The target is small ribosomal subunit protein uS9.

Target sequence: MAENQYYGTGRRKSSAARVFIKPGNGKIVINQRSLEQYFGRETARMVVRQPLELVDMVEKLDLYITVKGGGISGQAGAIRHGITRALMEYDESLRGELRKAGFVTRDARQVERKKVGLRKARRRPQFSKR

Starting nanobody (numbered sequentially, not by an antibody scheme): QVQLVETGGGLVQPGGSLRLSCAASGFGLIITRMGWARQVPGKGLEWVSYIYRDGDAYYQDSVKGRFTISRDNAKSTVYLQMNSLKPEDTAVYYCATLSFDLVGLGLSWSWGQGTQVTVSS

Here is the predicted structure of the unmutated complex.
Amino acid sequence: MAENQYYGTGRRKSSAARVFIKPGNGKIVINQRSLEQYFGRETARMVVRQPLELVDMVEKLDLYITVKGGGISGQAGAIRHGITRALMEYDESLRGELRKAGFVTRDARQVERKKVGLRKARRRPQFSKR
Amino acid sequence: QVQLVETGGGLVQPGGSLRLSCAASGFGLIITRMGWARQVPGKGLEWVSYIYRDGDAYYQDSVKGRFTISRDNAKSTVYLQMNSLKPEDTAVYYCATLSFDLVGLGLSWSWGQGTQVTVSS
Repeated sequence: MAENQYYGTGRRKSSAARVFIKPGNGKIVINQRSLEQYFGRETARMVVRQPLELVDMVEKLDLYITVKGGGISGQAGAIRHGITRALMEYDESLRGELRKAGFVTRDARQVERKKVGLRKARRRPQFSKR
Repeated sequence: QVQLVETGGGLVQPGGSLRLSCAASGFGLIITRMGWARQVPGKGLEWVSYIYRDGDAYYQDSVKGRFTISRDNAKSTVYLQMNSLKPEDTAVYYCATLSFDLVGLGLSWSWGQGTQVTVSS
């Protein structure tokens, strides 16, 4: 049976990323480590998640990523760019919103200059089961 | 920043139907997920249903098969069609939206003020 994988590459400064996505439950693997193991800084992890959060696919896709070159911020940016391109391969209708957020441009520099706001997506499971 | 306008609540007999709607508006944001939670008398808030931007939906078990959620992405509006209503569906129903802020590049939930649904003879 054919495998449903989608692919994108991304670059930022001297960093390059290859991103494979498929339907799943939110697994993110970078250079054979989890997102949390690979990036110790929350801001880098946030950058990686942003395109998935924008299109509401965080818990619906598994991502397998390789990245090389550069430092932490360059690698996170390259990965975000690669995720964005893989998402557009997955579903072209997402392009408009990904563009509005600045994730599609070959240079994502203007989007990344501001301190990224940081309220993590919440599923609001706080509703009590009384 | 996000404004939510809920309509469609009211009083209905058991077995009856109601259709709730909620329109969302706001500048510099993208609505990703929309849904409904309810406050049943004597209980806390509970999720009823929510719908992803691609149309995939969640329903709590007690309403599955009776309630249908839908959305119109062009109007940023979510609908909850409630059929075969039962007295235990009596609650204040709140519209909720998850939106991505294009300036801060993050997500947050916003909540409506609620609309009363009463199912009784």

All structures and changes in binding described here are computed predictions, not measurements.

## Trial 1: Phe100Val

Phe100, in the binder's CDR3, rests against Glu53 and Leu54 on a target helix. With Phe100Val, the design ranks far worse than the start. The model cannot place the variant reliably, possibly because a short, branched side chain is a poor substitute for a flat ring on this helix.

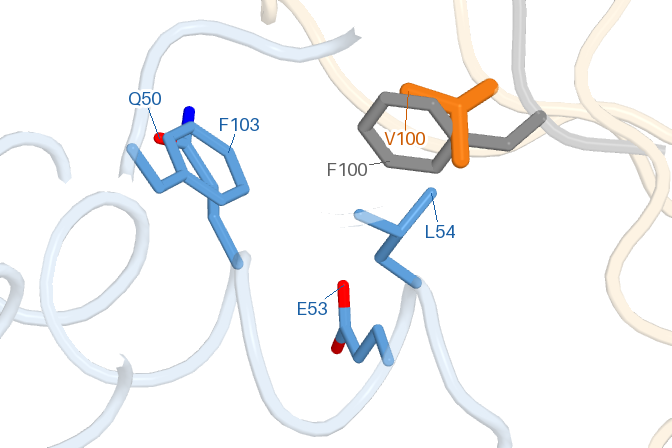
Phe100Val, with the old side chain gray, the new one orange, and target Gln50, Glu53, Leu54 and Phe103 blue. Throughout, dashed lines are the polar contacts of just the one model drawn; the text goes by what most predictions agree on, which may be fewer bonds.

## Trial 2: Tyr52Lys

Tyr52Lys replaces a CDR2 ring that lies against target Asp56 and Lys60 and hydrogen-bonds to Glu59. The predicted effect is strongly negative, and no dependable binding mode emerges. Lysine might seem to suit the nearby acids, but it probably sacrifices the ring's packing while bringing a like charge close to target Lys60.

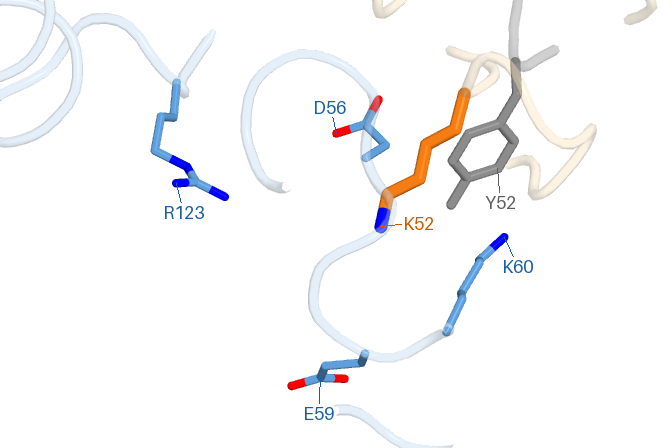
Tyr52Lys beside target Asp56, Glu59 and Lys60.

## Trial 3: Phe100Asn

Phe100Asn puts a small polar amide in place of the ring covering target Glu53 and Leu54. This is predicted to diminish binding sharply, so the start remains the working design. There is no trustworthy complex to inspect, though asparagine is plausibly a poor partner for the target's leucine.

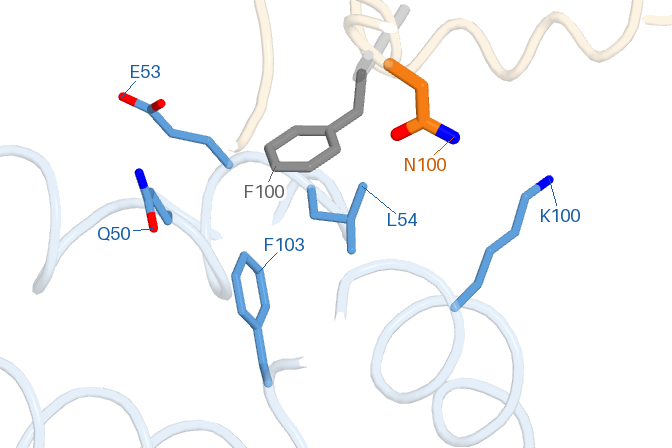
Phe100Asn with target Glu53, Leu54 and Phe103.

## Trial 4: Leu107Val

Leu107Val shortens a CDR3 side chain that touches target Glu53 and Ala121. The variant ranks better and becomes the working design.

Val107 keeps only the contact with Glu53. The binder shifts, and its framework residues Leu45 and Trp47 leave target Phe127, with Trp47 also leaving Arg124. Lost contacts hardly explain a gain, but the smaller residue may let CDR3 settle more comfortably against the helix.

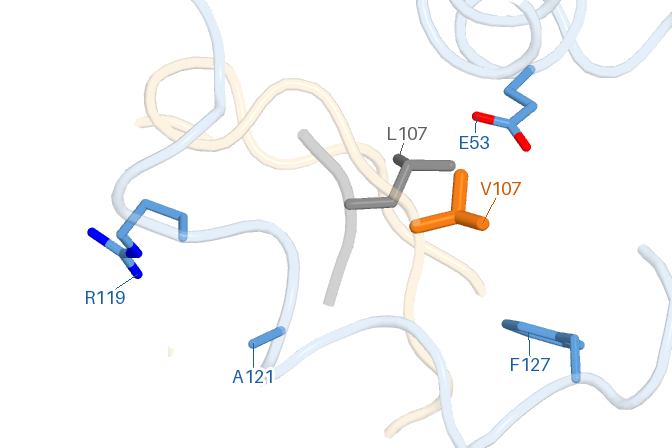
Leu107Val among target Glu53, Arg119, Ala121 and Phe127.

## Trial 5: Tyr52His/Phe100Met/Leu102Ile

Tyr52His/Phe100Met/Leu102Ile alters CDR2 and CDR3 together. In the working design, Tyr52 meets target Asp56 and Lys60, Phe100 now spans target Gln50, Glu53, Leu54 and Phe103, and Leu102 leans on target Lys100 and Ala101.

The combination underperforms badly in silico and yields no reliable placement. Reshaping several packing residues may spoil the fit, but no single edit can be blamed.

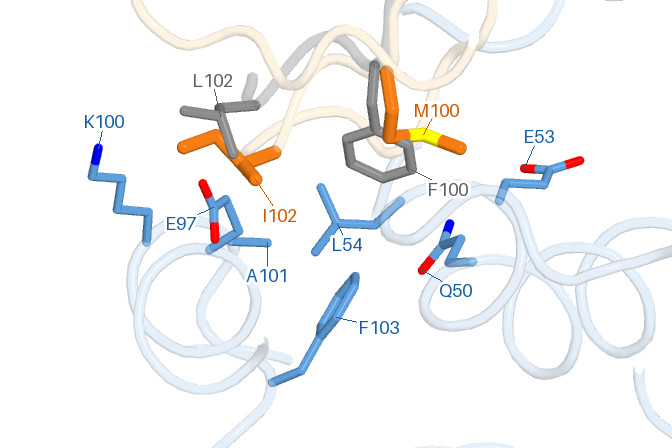
Phe100Met and Leu102Ile overlaid on the earlier pose, near target Glu53, Leu54, Lys100 and Ala101.

## Trial 6: Thr32Asn/Asp54Glu/Val103Asp

Thr32 in CDR1 touches target Asp56, Asp54 in CDR2 forms a salt bridge with target Lys60, and Val103 in CDR3 has no consistent partner. Thr32Asn/Asp54Glu/Val103Asp is predicted to bind far worse, with its position on the target unresolved. Extra negative charge could be unwelcome near the target's acidic patch, although the edits are not tested separately.

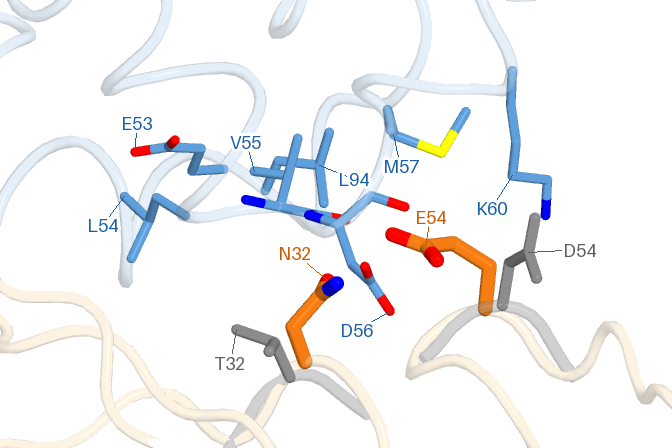
Thr32Asn and Asp54Glu superimposed on the earlier pose, with target Asp56 and Lys60.

## Trial 7: Ile30Arg

Ile30Arg changes a hydrophobic CDR1 residue that sits against target Leu54 and Glu97. The edit is predicted to boost binding and is carried forward.

Arg30 retains that packing, adds a salt bridge to Glu97 and hydrogen-bonds to the backbone of Leu54. The pose adjusts, and binder Arg53 gives up its own bridge to Glu97. Arginine likely suits this mixed site because its aliphatic stem can pack while its charged tip makes polar bonds that isoleucine cannot.

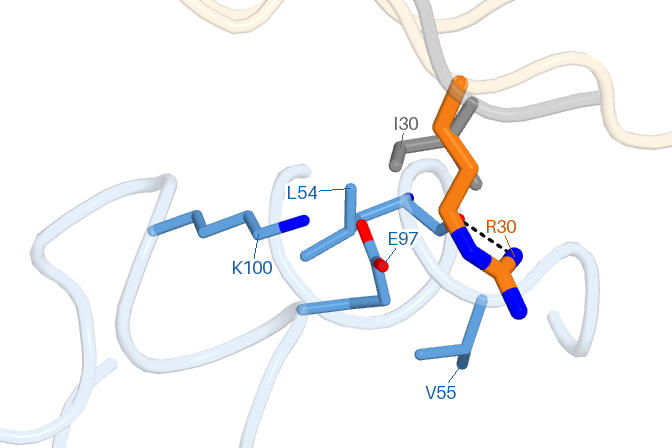
Ile30Arg next to target Leu54, Val55, Glu97 and Lys100.

## Trial 8: Trp109Gln

Trp109Gln removes a large CDR3 ring. Trp109 hydrogen-bonds to the backbone of target Arg122 in the starting design, but has no lasting target contact in the working design. The variant ranks far worse and cannot be docked with confidence. Direct contacts do not explain this; perhaps the tryptophan supports the shape of CDR3.

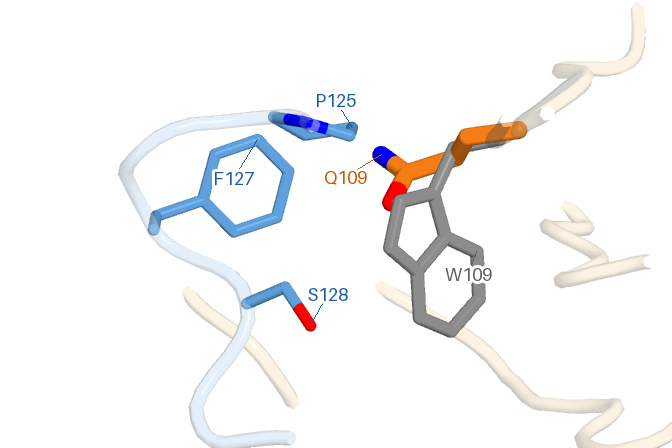
Trp109Gln mapped onto the earlier pose, with target Pro125, Phe127 and Ser128.

## Trial 9: Asp54Glu/Phe100Asn/Gly104Tyr

Asp54Glu/Phe100Asn/Gly104Tyr lengthens the acid paired with target Lys60, replaces the ring on target Gln50, Glu53, Leu54 and Phe103, and enlarges a CDR3 glycine that has no regular target contact. The predicted effect is large and negative, leaving no credible complex. Phe100Asn is already damaging alone in trial 3 and may be enough to account for it.

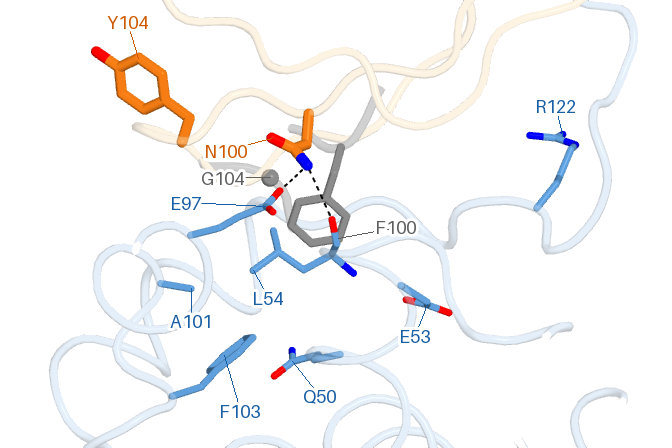
Phe100Asn and Gly104Tyr with target Gln50, Glu53, Leu54 and Phe103.

## Trial 10: Leu98Arg/Phe100Tyr/Leu105His

Leu98Arg/Phe100Tyr/Leu105His lies entirely within CDR3. Leu98 only grazes target Asp56, and Phe100 covers target Gln50, Glu53, Leu54 and Phe103. Leu105 contacts target Gln50 and Phe103, with a hydrogen bond from its backbone to Gln50. This variant outperforms the working design in silico and replaces it.

In the shifted complex, Arg98 forms salt bridges with target Glu53 and Asp56 and hydrogen-bonds to the Glu53 backbone. Tyr100 stays on Glu53 and Leu54, while His105 fits against target Gln50, Ala101 and Phe103. Placing a cation between the acids is an appealing explanation, but the gain belongs to the three edits as a set.

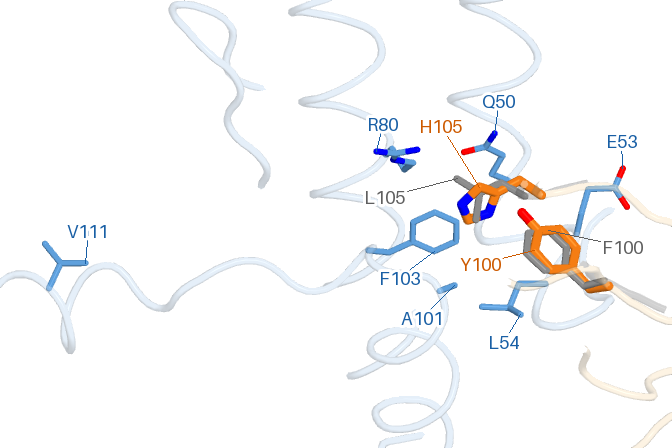
Leu105His and Phe100Tyr among target Gln50, Glu53, Leu54, Ala101 and Phe103.

## Trial 11: Arg33Lys/Asp54Glu/Arg98Lys

Arg33Lys/Asp54Glu/Arg98Lys preserves every charge. Beforehand, Arg33 in CDR1 pairs with target Asp56 and Glu59, Asp54 with target Lys60, and Arg98 with target Glu53 and Asp56. The variant is predicted to bind worse.

The binder moves, yet Lys33 and Glu54 maintain the old salt bridges. Lys98 keeps its bridge to Glu53 but loses target Asp56 and the backbone hydrogen bond. This suggests, without isolating the edit, that arginine's broad guanidinium group reaches partners that lysine's single amine cannot.

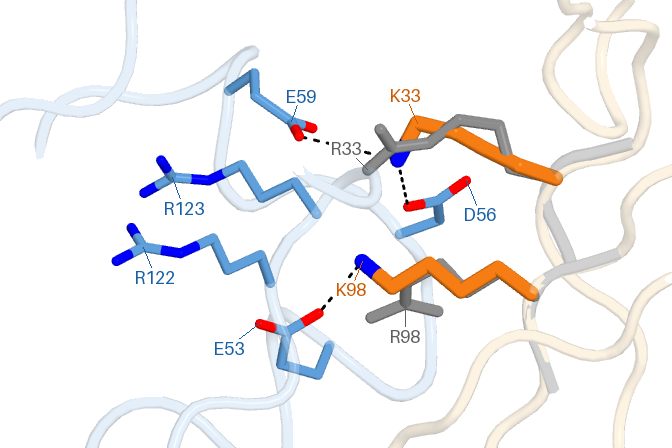
Arg33Lys and Arg98Lys near target Glu53, Asp56 and Glu59, with the old binder laid onto the new pose.

## Trial 12: Arg30Thr/Arg33His/Leu102Ile

Arg30Thr/Arg33His/Leu102Ile replaces the arginine on target Leu54 and Glu97, the arginine on target Asp56 and Glu59, and the leucine on target Lys100 and Ala101. It ranks far worse, with no well-defined binding mode. Threonine and a mostly neutral histidine probably cannot sustain the salt bridges, and Leu102Ile may also contribute.

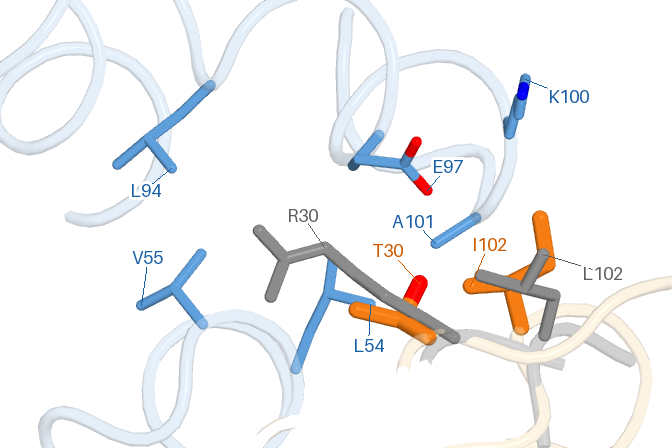
Arg30Thr and Leu102Ile set on the earlier pose, beside target Leu54, Glu97, Lys100 and Ala101.

## Trial 13: Tyr100Asp

Tyr100Asp exchanges the ring lying on target Glu53 and Leu54 for a short acid. Binding is predicted to diminish greatly, and the model finds no convincing arrangement. The likely cost is lost packing combined with repulsion from Glu53.

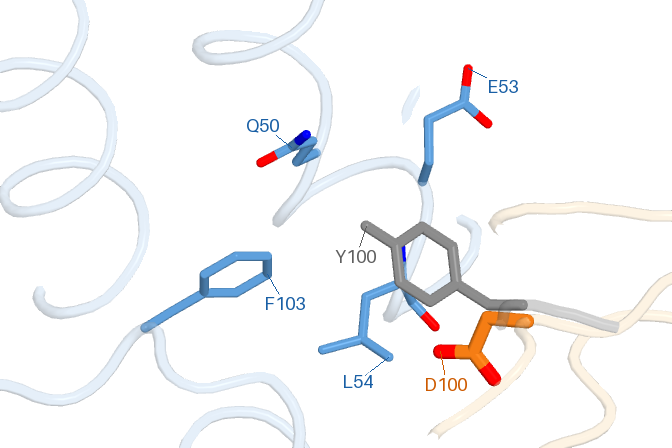
Tyr100Asp overlaid on the earlier pose, with target Gln50, Glu53, Leu54 and Phe103.

## Trial 14: Tyr100Ala

Tyr100Ala trims the same side chain on target Glu53 and Leu54 to a methyl group. It ranks worse, though less severely than aspartate.

Ala100 still touches Leu54 but no longer Glu53. Binder Arg30 loses its hold on Leu54, while Leu102 trades target Ala101 for Leu54 and Glu97. Alanine seems to leave a gap that its neighbor partly fills, without introducing a hostile charge. The steeper losses with valine and asparagine arise in earlier designs, so they are not directly comparable.

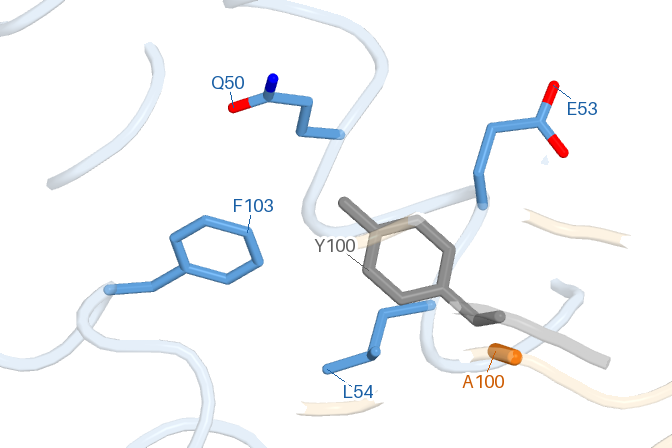
Tyr100Ala facing target Gln50, Glu53, Leu54 and Phe103.

## Trial 15: Tyr52His/Asp54Ala/Asp56Tyr

Tyr52His/Asp54Ala/Asp56Tyr rewrites CDR2. The binder's Asp54 and Asp56 both form salt bridges with target Lys60, while Tyr52 contacts target Asp56, Glu59 and Lys60. The variant underperforms by a wide margin in silico.

His52 hydrogen-bonds to target Asp56, Ala54 has no stable partner, and Tyr56 merely brushes target Met57 and Tyr90. Binder Arg53 regains its bridge to target Glu97, but Arg30 lets go of target Leu54. Dismantling the contacts around Lys60 is the likeliest cause.

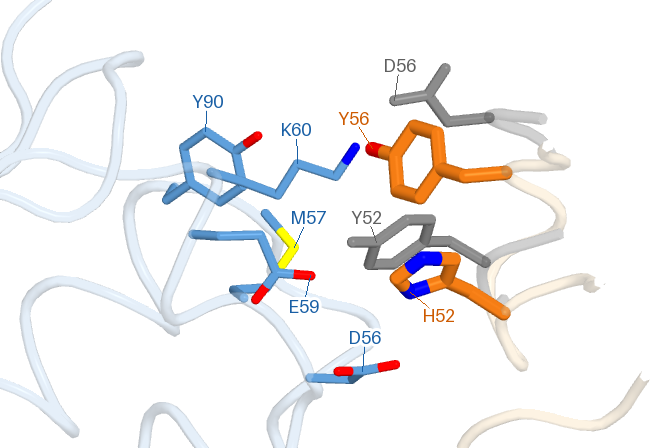
Binder edits Tyr52His and Asp56Tyr with target Asp56, Met57, Glu59, Lys60 and Tyr90.

## Trial 16: Arg33Lys/Tyr100Leu/Val107Thr

Arg33 bridges target Asp56 and Glu59, Tyr100 lies on target Glu53 and Leu54, and Val107 also touches Glu53. For Arg33Lys/Tyr100Leu/Val107Thr, the predicted effect is strongly negative, and the binder's placement is uncertain. A penalty for losing the ring would fit the other results at position 100, but the remaining edits could share responsibility.

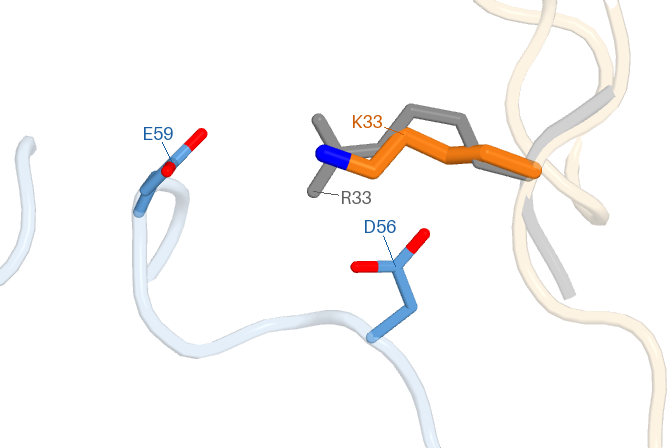
Arg33Lys superimposed on the earlier pose, beside target Asp56 and Glu59.

## What the predictions favor

The best design is that of trial 10, carrying Ile30Arg/Leu98Arg/Phe100Tyr/Leu105His/Leu107Val. It ranks far better than the start, and its interface is modelled with confidence.

Final sequence: QVQLVETGGGLVQPGGSLRLSCAASGFGLRITRMGWARQVPGKGLEWVSYIYRDGDAYYQDSVKGRFTISRDNAKSTVYLQMNSLKPEDTAVYYCATRSYDLVGHGVSWSWGQGTQVTVSS

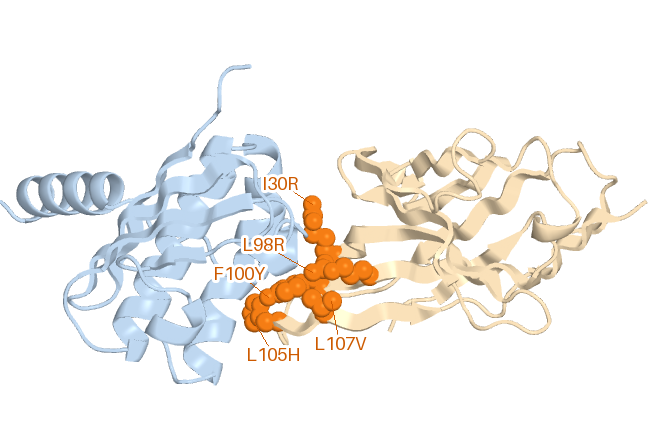
The final complex, with the target pale blue, the binder pale orange and side chains that differ from the start as orange spheres.

The predictions favor matching the target's charges locally. Arginines at binder positions 30, 33 and 98 face the target's acids: Arg30 meets Glu97, Arg33 meets Asp56 and Glu59, and Arg98 meets Glu53 and Asp56. Of these, only Arg30 has its benefit isolated by a single edit. Target Lys60 calls for the opposite charge, supplied by binder Asp54 and Asp56, with the Tyr52 ring alongside.

They also favor an aromatic residue, phenylalanine or tyrosine, at binder position 100 over target Glu53 and Leu54. Valine is preferred to leucine at 107, and Leu102 and His105 extend the packing toward target Ala101 and Phe103.

The changes to avoid are nonaromatic replacements at 100, lysine at 52 and glutamine in place of Trp109, even though that tryptophan makes no steady contact. Combinations that strip the interface arginines or CDR2 acids are also disfavored, and even a set of charge-preserving swaps is predicted to weaken binding, so side-chain shape appears to matter along with charge.